# Reading an interface: a minibinder for a DUF951 protein

The target is a small DUF951 domain-containing protein from Bacillota, or possibly one domain of it.

Target sequence: MYELNQIVRLKKPHPCGGKDWEIVRVGEDIKLRCLTCGRFVNLTRDELKKQARPAGNAEEKKANEESGKKV

Starting binder: SNFFYLNLGNMSRAEADRFVDFFVRMILRAKSRRQVLEVLHDFYEELIKMEPMIAMFRLLRRKLKRYRGSRTARIAIRIIRKYYGGDDDEEDQ

In silico complex, binder last:
């Protein structure tokens, strides 16, 4: 589901203005690094699912896996 | 720190108020935009795990408005409004 180096976009930007985060560790929790300022957060998979934009990479990846024959 | 061990999902309004007041004081004591951002990053990192993050940023901004004489309060207000404010900004008057 989530993979190392995957870029995810969160619903609300970081105070630095960054929106995009790189997954730098995948385990019980997901560690994310802000691509703008380099600070880290750790989120559970449920928290990340809540905070990630629905049209983000995680959502798009899942949709592609399930269907992908929209056209 | 002891301030960050509180579970935000179970905070009473009084506890939330005290939590935000701590960050107001940190922002007022900041000396630069960089220090303001560090305080706001800490606030964000404590709150990203919790559902009420936007409400907490709005409370922080509301409290900071009392201190518009402070440059660092004005910087924080601007950052919060830019990234976490809705269209309820009275700066539009």
């Amino acid at each position: 589901m989530y993979e190392l180096n995957q870029i995810v976009r969160l619903k609300k930007p970081h105070p630095c203005g960054g929106k995009d985060w790189e997954i730098v560790r995948v385990g019980e929790d997901i560690k994310l690094r802000c691509l703008t300022c380099g600070r880290f957060v750790n989120l559970t998979r449920d928290e990340l699912k809540k905070q990630a934009r629905p049209a983000g990479n995680a959502e798009e990846k899942k949709a592609n896996e399930e269907s992908g024959k929209k056209v | 720190s002891n301030f960050f061990y509180l579970n935000l999902g179970n905070m009473s309004r009084a506890e939330a108020d005290r939590f935000v007041d701590f960050f107001v004081r940190m922002i007022l004591r900041a000396k630069s935009r960089r220090q303001v951002l560090e305080v706001l990053h800490d606030f964000y990192e404590e709150l990203i795990k919790m559902e009420p993050m936007i409400a907490m940023f709005r409370l922080l901004r509301r409290k900071l408005k009392r201190y518009r004489g402070s440059r660092t309060a004005r910087i924080a207000i601007r950052i919060i409004r830019k990234y976490y404010g809705g269209d309820d900004d009275e700066e539009d008057q």

The target's site includes a loop running from Lys12 to Gly17, strand residues Trp21 and Arg39 to Leu43, and helical Glu47 and Gln51. The binder faces it with helices 3, 4 and 5.

Every structure and outcome here comes from computer modelling, and none from measurement. Each variant is compared with the working design, the best so far. Changed residues always belong to the binder, and the partners they touch to the target.

## 1. D42E/Y44R

In helix 3, Asp42 forms a salt bridge with the target's Arg39, while Tyr44 lies against His14, Pro15 and Trp21. Should D42E/Y44R enhance or reduce affinity?

Prediction: Reduce it sharply. No reliable pose emerges. Arginine may suit this ring-lined patch poorly, but the two effects cannot be separated.

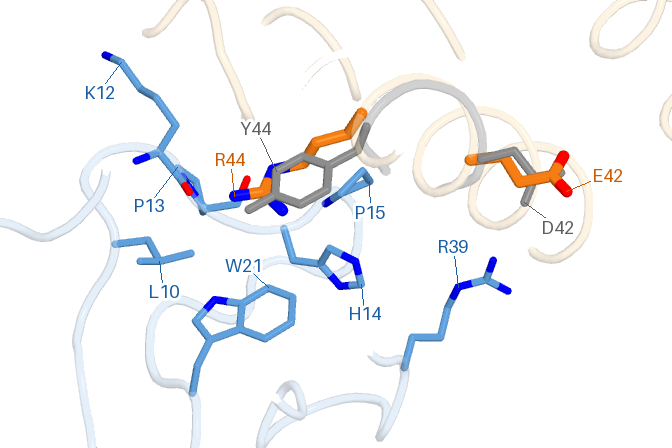
D42E/Y44R laid onto the earlier pose near His14, Pro15, Trp21 and Arg39, with old side chains gray, new ones orange and target residues blue. Each close-up shows one of several predicted models, with close polar atoms joined by dashes; the text counts only contacts that most of the models share.

## 2. I48W/Y84N

Ile48 in helix 3 touches the target's Leu43 and Gln51. Tyr84 in helix 5 covers Pro13 and Pro15 and hydrogen-bonds to the Pro13 backbone. After I48W/Y84N, how well does the binder bind?

Prediction: Probably far less well, and its placement is uncertain. Tryptophan could crowd its neighbours, or asparagine could leave the prolines uncovered.

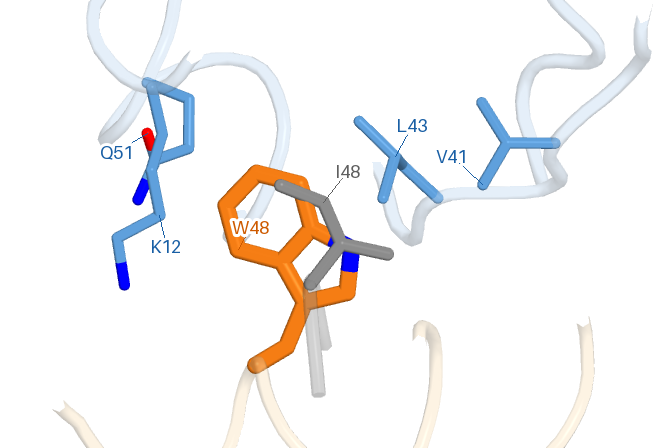
I48W beside the target's Val41, Leu43 and Gln51.

## 3. E45K

Glu45 in helix 3 pairs with the target's Arg39. Is the effect of E45K positive, negative or null?

Prediction: Strongly negative, with no dependable pose. Reversing the charge likely turns attraction to the arginine into repulsion.

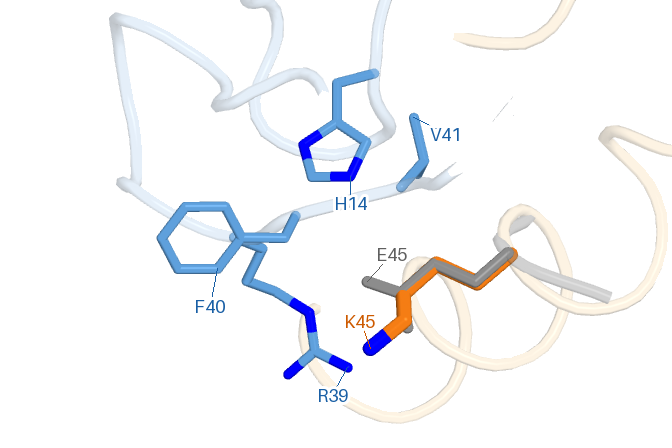
E45K laid onto the earlier pose, near the target's His14, Arg39 and Val41.

## 4. E51K/I79N

Glu51, in a loop, grazes the target's Lys50, and Ile79 in helix 5 rests on Pro15. How does E51K/I79N affect the favourability of binding?

Prediction: It goes down, and the binding mode is unresolved. Either a positive charge near Lys50 or a polar group against proline could be responsible.

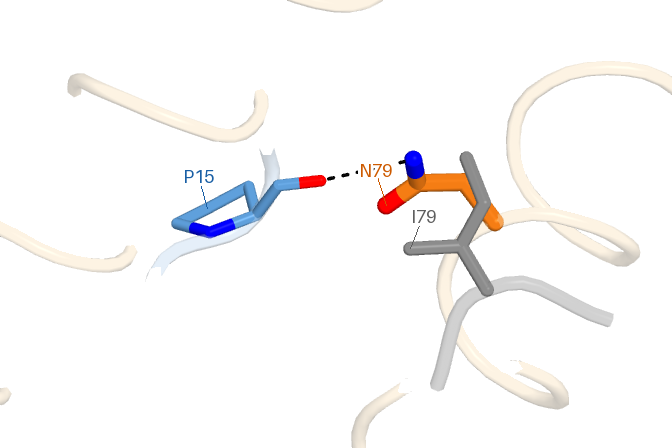
I79N beside the target's Pro15.

## 5. K49E

The loop residue Lys49 lies against the target's Leu43 and Glu47. What would you expect from K49E?

Prediction: Weaker binding, likely. Glu49 only brushes Asn42 and Leu43, perhaps because Glu47 repels it. A new hydrogen bond from the binder's His41 to Arg39 apparently cannot compensate.

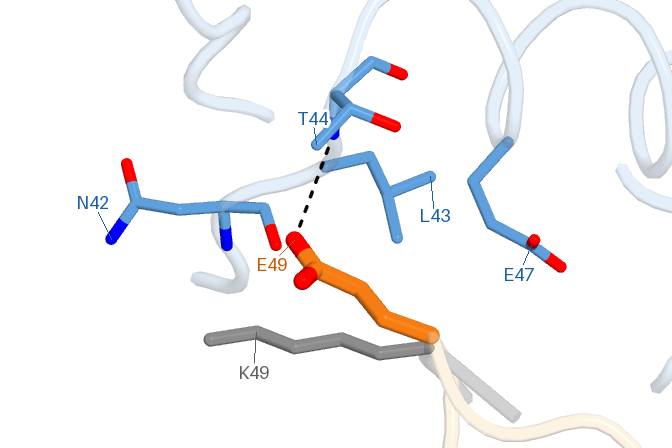
K49E near the target's Asn42, Leu43 and Glu47.

## 6. L40F/E45Y

Leu40 in helix 3 touches the target's Pro15, and Glu45 bridges to Arg39. Does L40F/E45Y help, hurt or do neither?

Prediction: It hurts, leaving no trustworthy pose. Tyrosine cannot form the salt bridge, though phenylalanine's bulk might also matter.

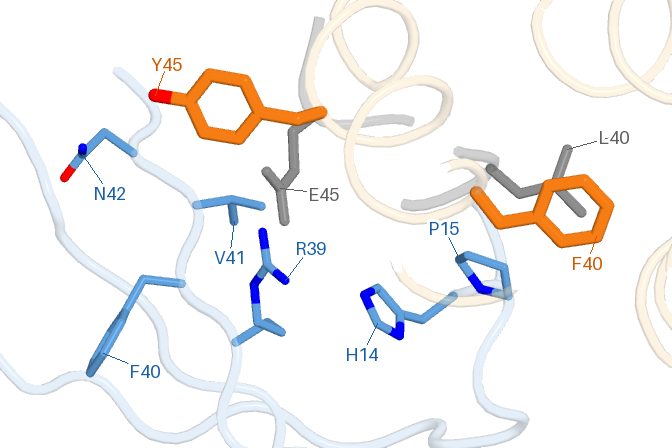
L40F/E45Y with the target's His14, Pro15, Arg39 and Val41.

## 7. Y83N/Y84H

Tyr83 in helix 5 spans the target's Pro13, Pro15, Cys16 and Gly17, while Tyr84 contacts both prolines and bonds to the Pro13 backbone. Should Y83N/Y84H raise or lower affinity?

Prediction: Lower it greatly, with no convincing placement. Prolines pack well against broad aromatic faces, which these smaller, more polar residues probably cannot replace.

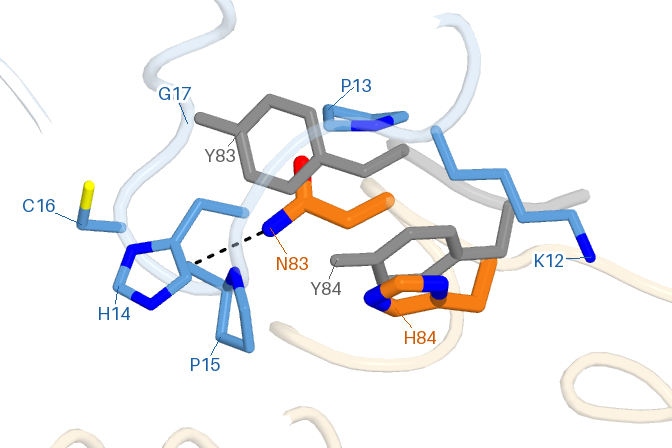
Y83N/Y84H along the target's loop from Lys12 to Gly17.

## 8. E45D

Glu45, a partner of the target's Arg39, becomes one carbon shorter. How well does the binder bind after E45D?

Prediction: Probably better than before. Asp45 keeps the salt bridge and adds contact with Val41. The shorter acid may seat its charge more snugly. E45D enters the working design.

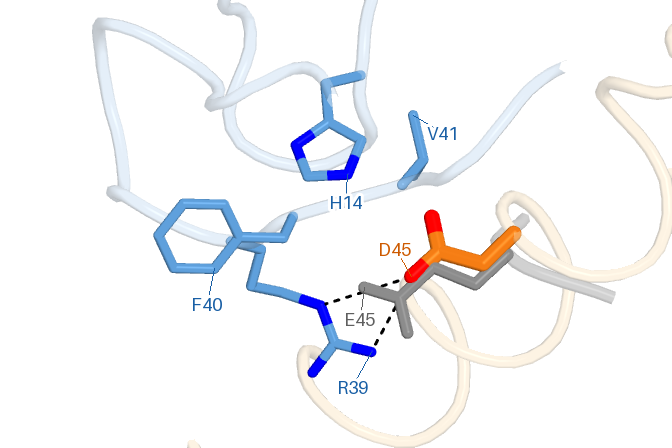
E45D near the target's His14, Arg39 and Val41.

## 9. Y44K

Tyr44 now hydrogen-bonds to the backbone of the target's Lys12 and lies over Pro13, His14 and Pro15. Is Y44K positive, negative or null for affinity?

Prediction: Strongly negative, and no pose is credible. A flexible, charged chain seems a poor substitute for a ring, as the arginine variant also suggests.

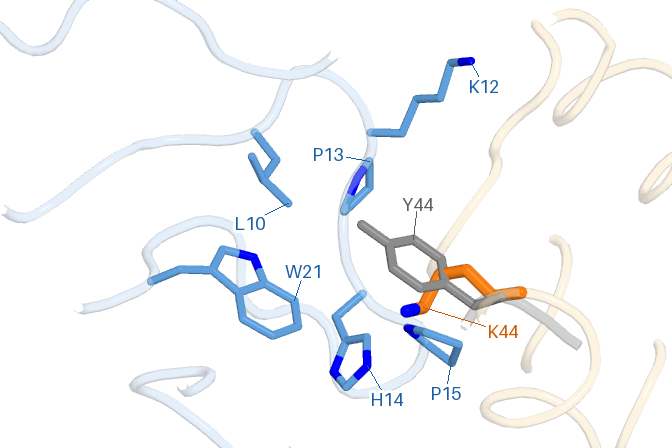
Y44K laid onto the earlier pose, by the target's Lys12 to Pro15 and Trp21.

## 10. H41M

His41 in helix 3 touches the target's His14, Pro15, Cys16 and Arg39, hydrogen-bonding to His14 and the Cys16 backbone. What does H41M do to the favourability of binding?

Prediction: It goes up. Met41 gives up those hydrogen bonds but nestles against His14, Pro15, Cys37 and Arg39. Nonpolar packing appears more valuable here. H41M is carried forward.

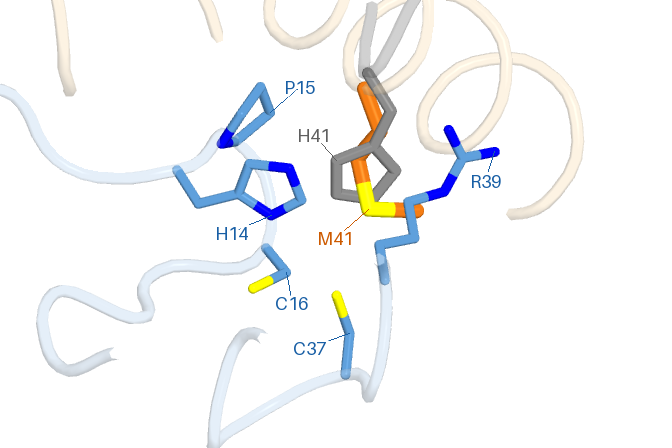
H41M among the target's His14, Pro15, Cys16, Cys37 and Arg39.

## 11. I48G/Y83L

Ile48 meets the target's Val41, Leu43 and Gln51, while Tyr83 covers Pro13, Pro15 and Gly17. What would you expect from I48G/Y83L?

Prediction: Much weaker binding, likely. Gly48 scarcely reaches the target, and Leu83 keeps the prolines but loses Gly17. The binder shifts, separating its Tyr44 from Lys12 and Pro13, and its Asp45 from Val41. Lost bulk at either position could explain this, and glycine may also loosen the helix.

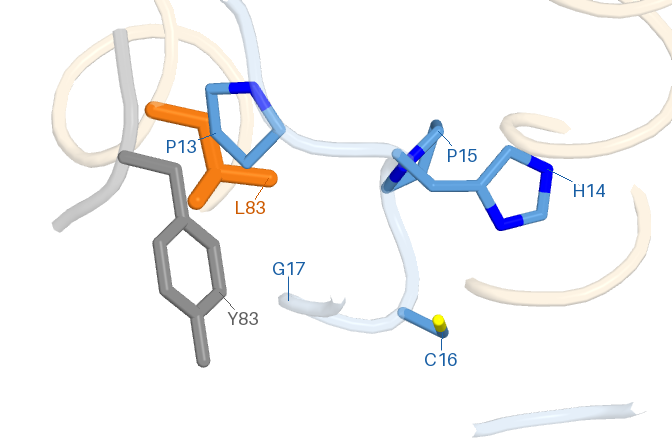
Y83L beside the target's Pro13, Pro15 and Gly17.

## 12. Y44W/M53L

Tyr44 contacts the target's Lys12 backbone, Pro13, His14, Pro15 and Trp21. Met53 in helix 4 leans on Lys12. Does Y44W/M53L help, hurt or do neither?

Prediction: It helps. Trp44 extends its packing to Leu10 and hydrogen-bonds to the backbone of Pro13 instead. Leu53 stays on Lys12, while the binder's Ile48 loses Leu43. The larger ring plausibly fills the patch better, though neither change is tested alone. Both join the working design.

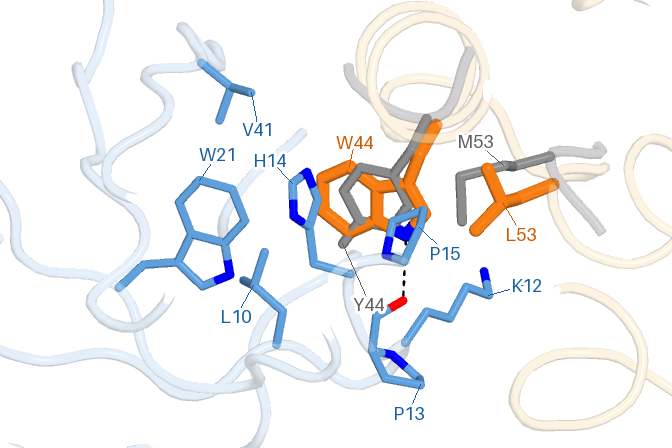
Y44W/M53L with the target's Leu10, Lys12 to Pro15 and Trp21.

## 13. M41L

Met41 sits against the target's His14, Pro15, Cys37 and Arg39. Should M41L enhance or reduce affinity?

Prediction: Neither. Leu41 retains these partners except Cys37, suggesting that nonpolar bulk matters more than that contact. Met41 stays.

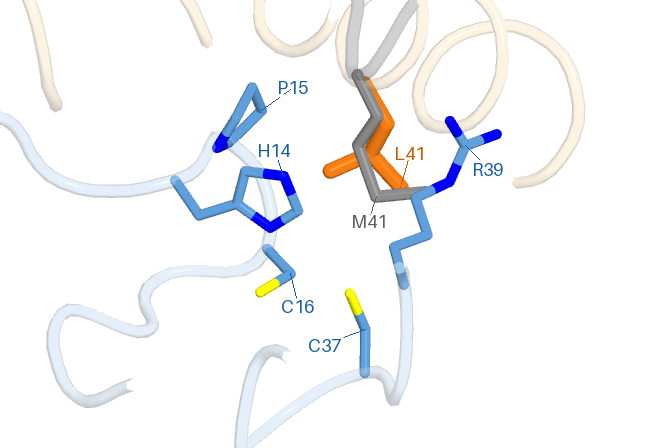
M41L near the target's His14, Pro15, Cys37 and Arg39.

## 14. L37M/D42Y

Leu37 in helix 3 touches the target's Pro15, and Asp42 pairs with Arg39. After L37M/D42Y, how well does the binder bind?

Prediction: Probably less well. Met37 adds Cys16, but Tyr42 finds no stable partner. Elsewhere in the binder, Glu38 loses its bridge to Arg39 and Asp45 loses His14 and Val41, while Glu51 gains a backbone hydrogen bond with Lys12 and Tyr83 reaches Cys16. Weakened charge pairing may outweigh the gains.

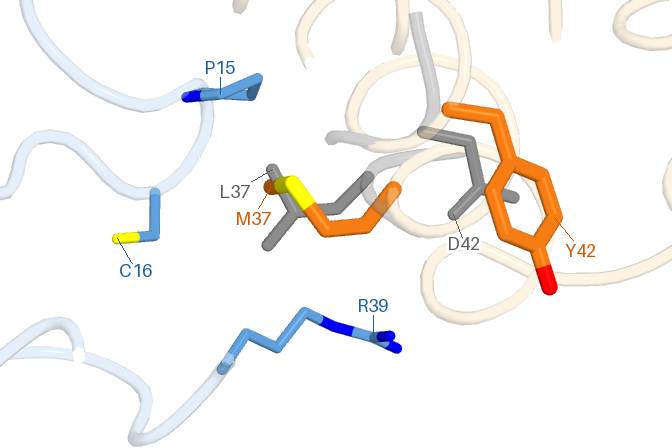
L37M/D42Y with the target's Pro15, Cys16 and Arg39.

## 15. D42K/Y84Q

Asp42 bridges to the target's Arg39, and Tyr84 covers Pro13 and Pro15. Is the effect of D42K/Y84Q positive, negative or null?

Prediction: Strongly negative. Lys42 hardly meets Arg39, and Gln84 preserves the hydrogen bond to the Pro13 backbone but loses the proline packing. Charge repulsion and the missing ring could both contribute.

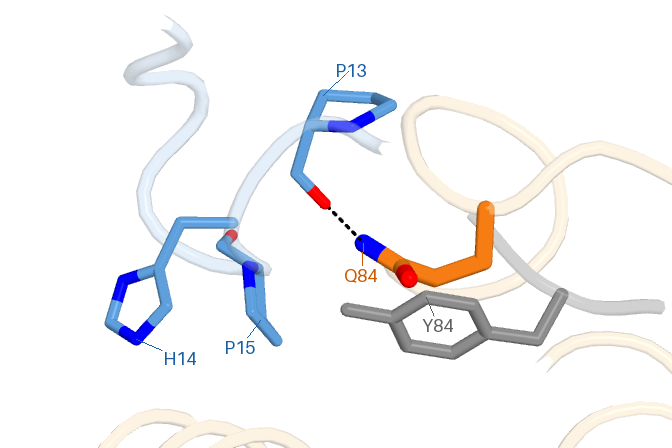
Y84Q beside the target's Pro13, His14 and Pro15.

## 16. D42L

Asp42, salt-bridged to the target's Arg39, becomes a nonpolar residue of similar shape. How does D42L affect the favourability of binding?

Prediction: It goes down. Leu42 merely grazes Arg39, and the binder's Met41 loses Cys37. This lone change suggests that the negative charge itself is useful.

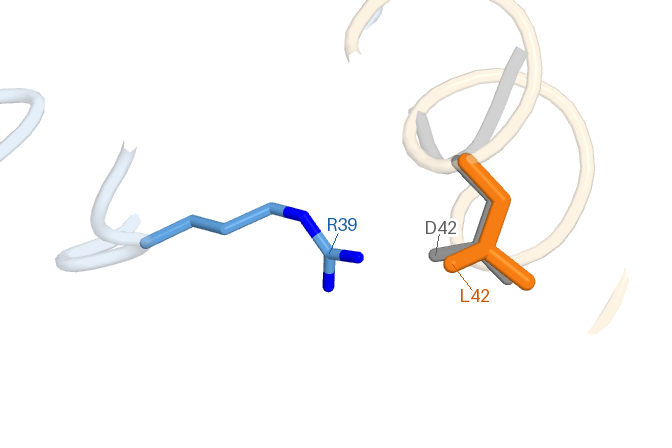
D42L facing the target's Arg39.

## 17. I54V

Ile54 in helix 4 rests on the target's Lys12. What would you expect from I54V?

Prediction: Roughly unchanged binding. Valine still reaches Lys12, so the extra carbon seems dispensable. The working design keeps Ile54.

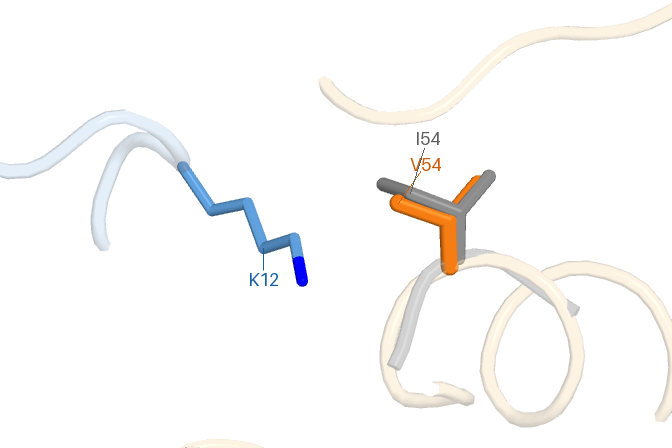
I54V beside the target's Lys12.

## 18. L53P

Leu53 also leans on the target's Lys12. Does L53P help, hurt or do neither?

Prediction: It hurts considerably. Pro53 makes no lasting contact with the target, and its constrained backbone may distort helix 4.

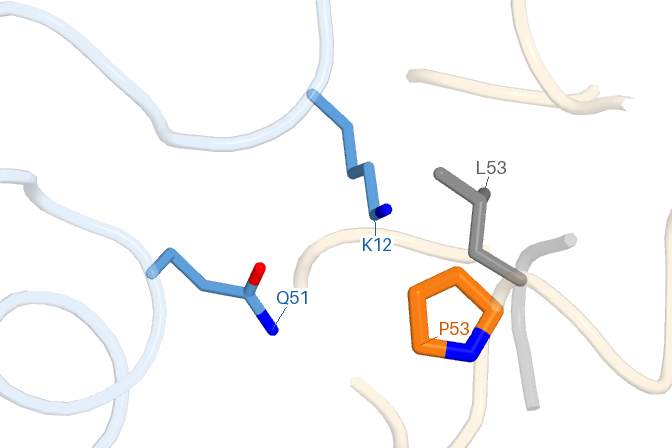
L53P near the target's Lys12 and Gln51.

## 19. I79V/Y83I

Ile79 now only skims the target's Pro15, while Tyr83 covers Pro13, Pro15 and Gly17. Should I79V/Y83I enhance or reduce affinity?

Prediction: Reduce it. Val79 remains marginal, and Ile83 holds only Pro15. The lost ring is the likelier cause, although the changes are not separated.

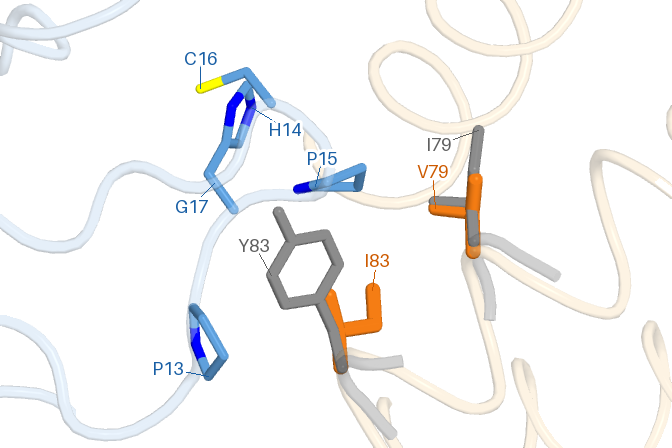
I79V/Y83I along the target's loop from Pro13 to Gly17.

## What this target wants

The best design is variant 12, carrying H41M/Y44W/E45D/M53L. Its interface is modelled with confidence, and it is predicted to bind far better than the starting binder.

Final sequence: SNFFYLNLGNMSRAEADRFVDFFVRMILRAKSRRQVLEVLMDFWDELIKMEPLIAMFRLLRRKLKRYRGSRTARIAIRIIRKYYGGDDDEEDQ

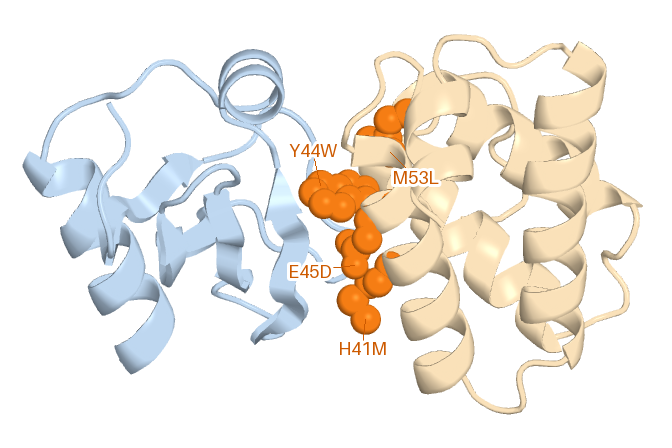
The final complex, with the target pale blue, the binder pale orange and side chains that differ from the start as orange spheres.

The predictions favor nonpolar and aromatic cover for the target's Pro13, His14 and Pro15. On the binder, that means methionine or leucine at 41, a large ring at 44 and tyrosines at 83 and 84, supported by Leu37 and Leu40. The evidence for Trp44 and both tyrosines comes from paired changes.

The target's Arg39 favors acids: the binder's Glu38, Asp42 and Asp45, with aspartate preferred to glutamate at 45. The binder's Ile48 and Lys49 cover the region around the target's Gln51 and Glu47, while nonpolar side chains at 53 and 54 rest on its Lys12.

The predictions argue against positive charge at binder positions 44 and 45, removing the acid at 42, an acid at 49, proline at 53, and trading the rings over the target's proline loop for smaller side chains.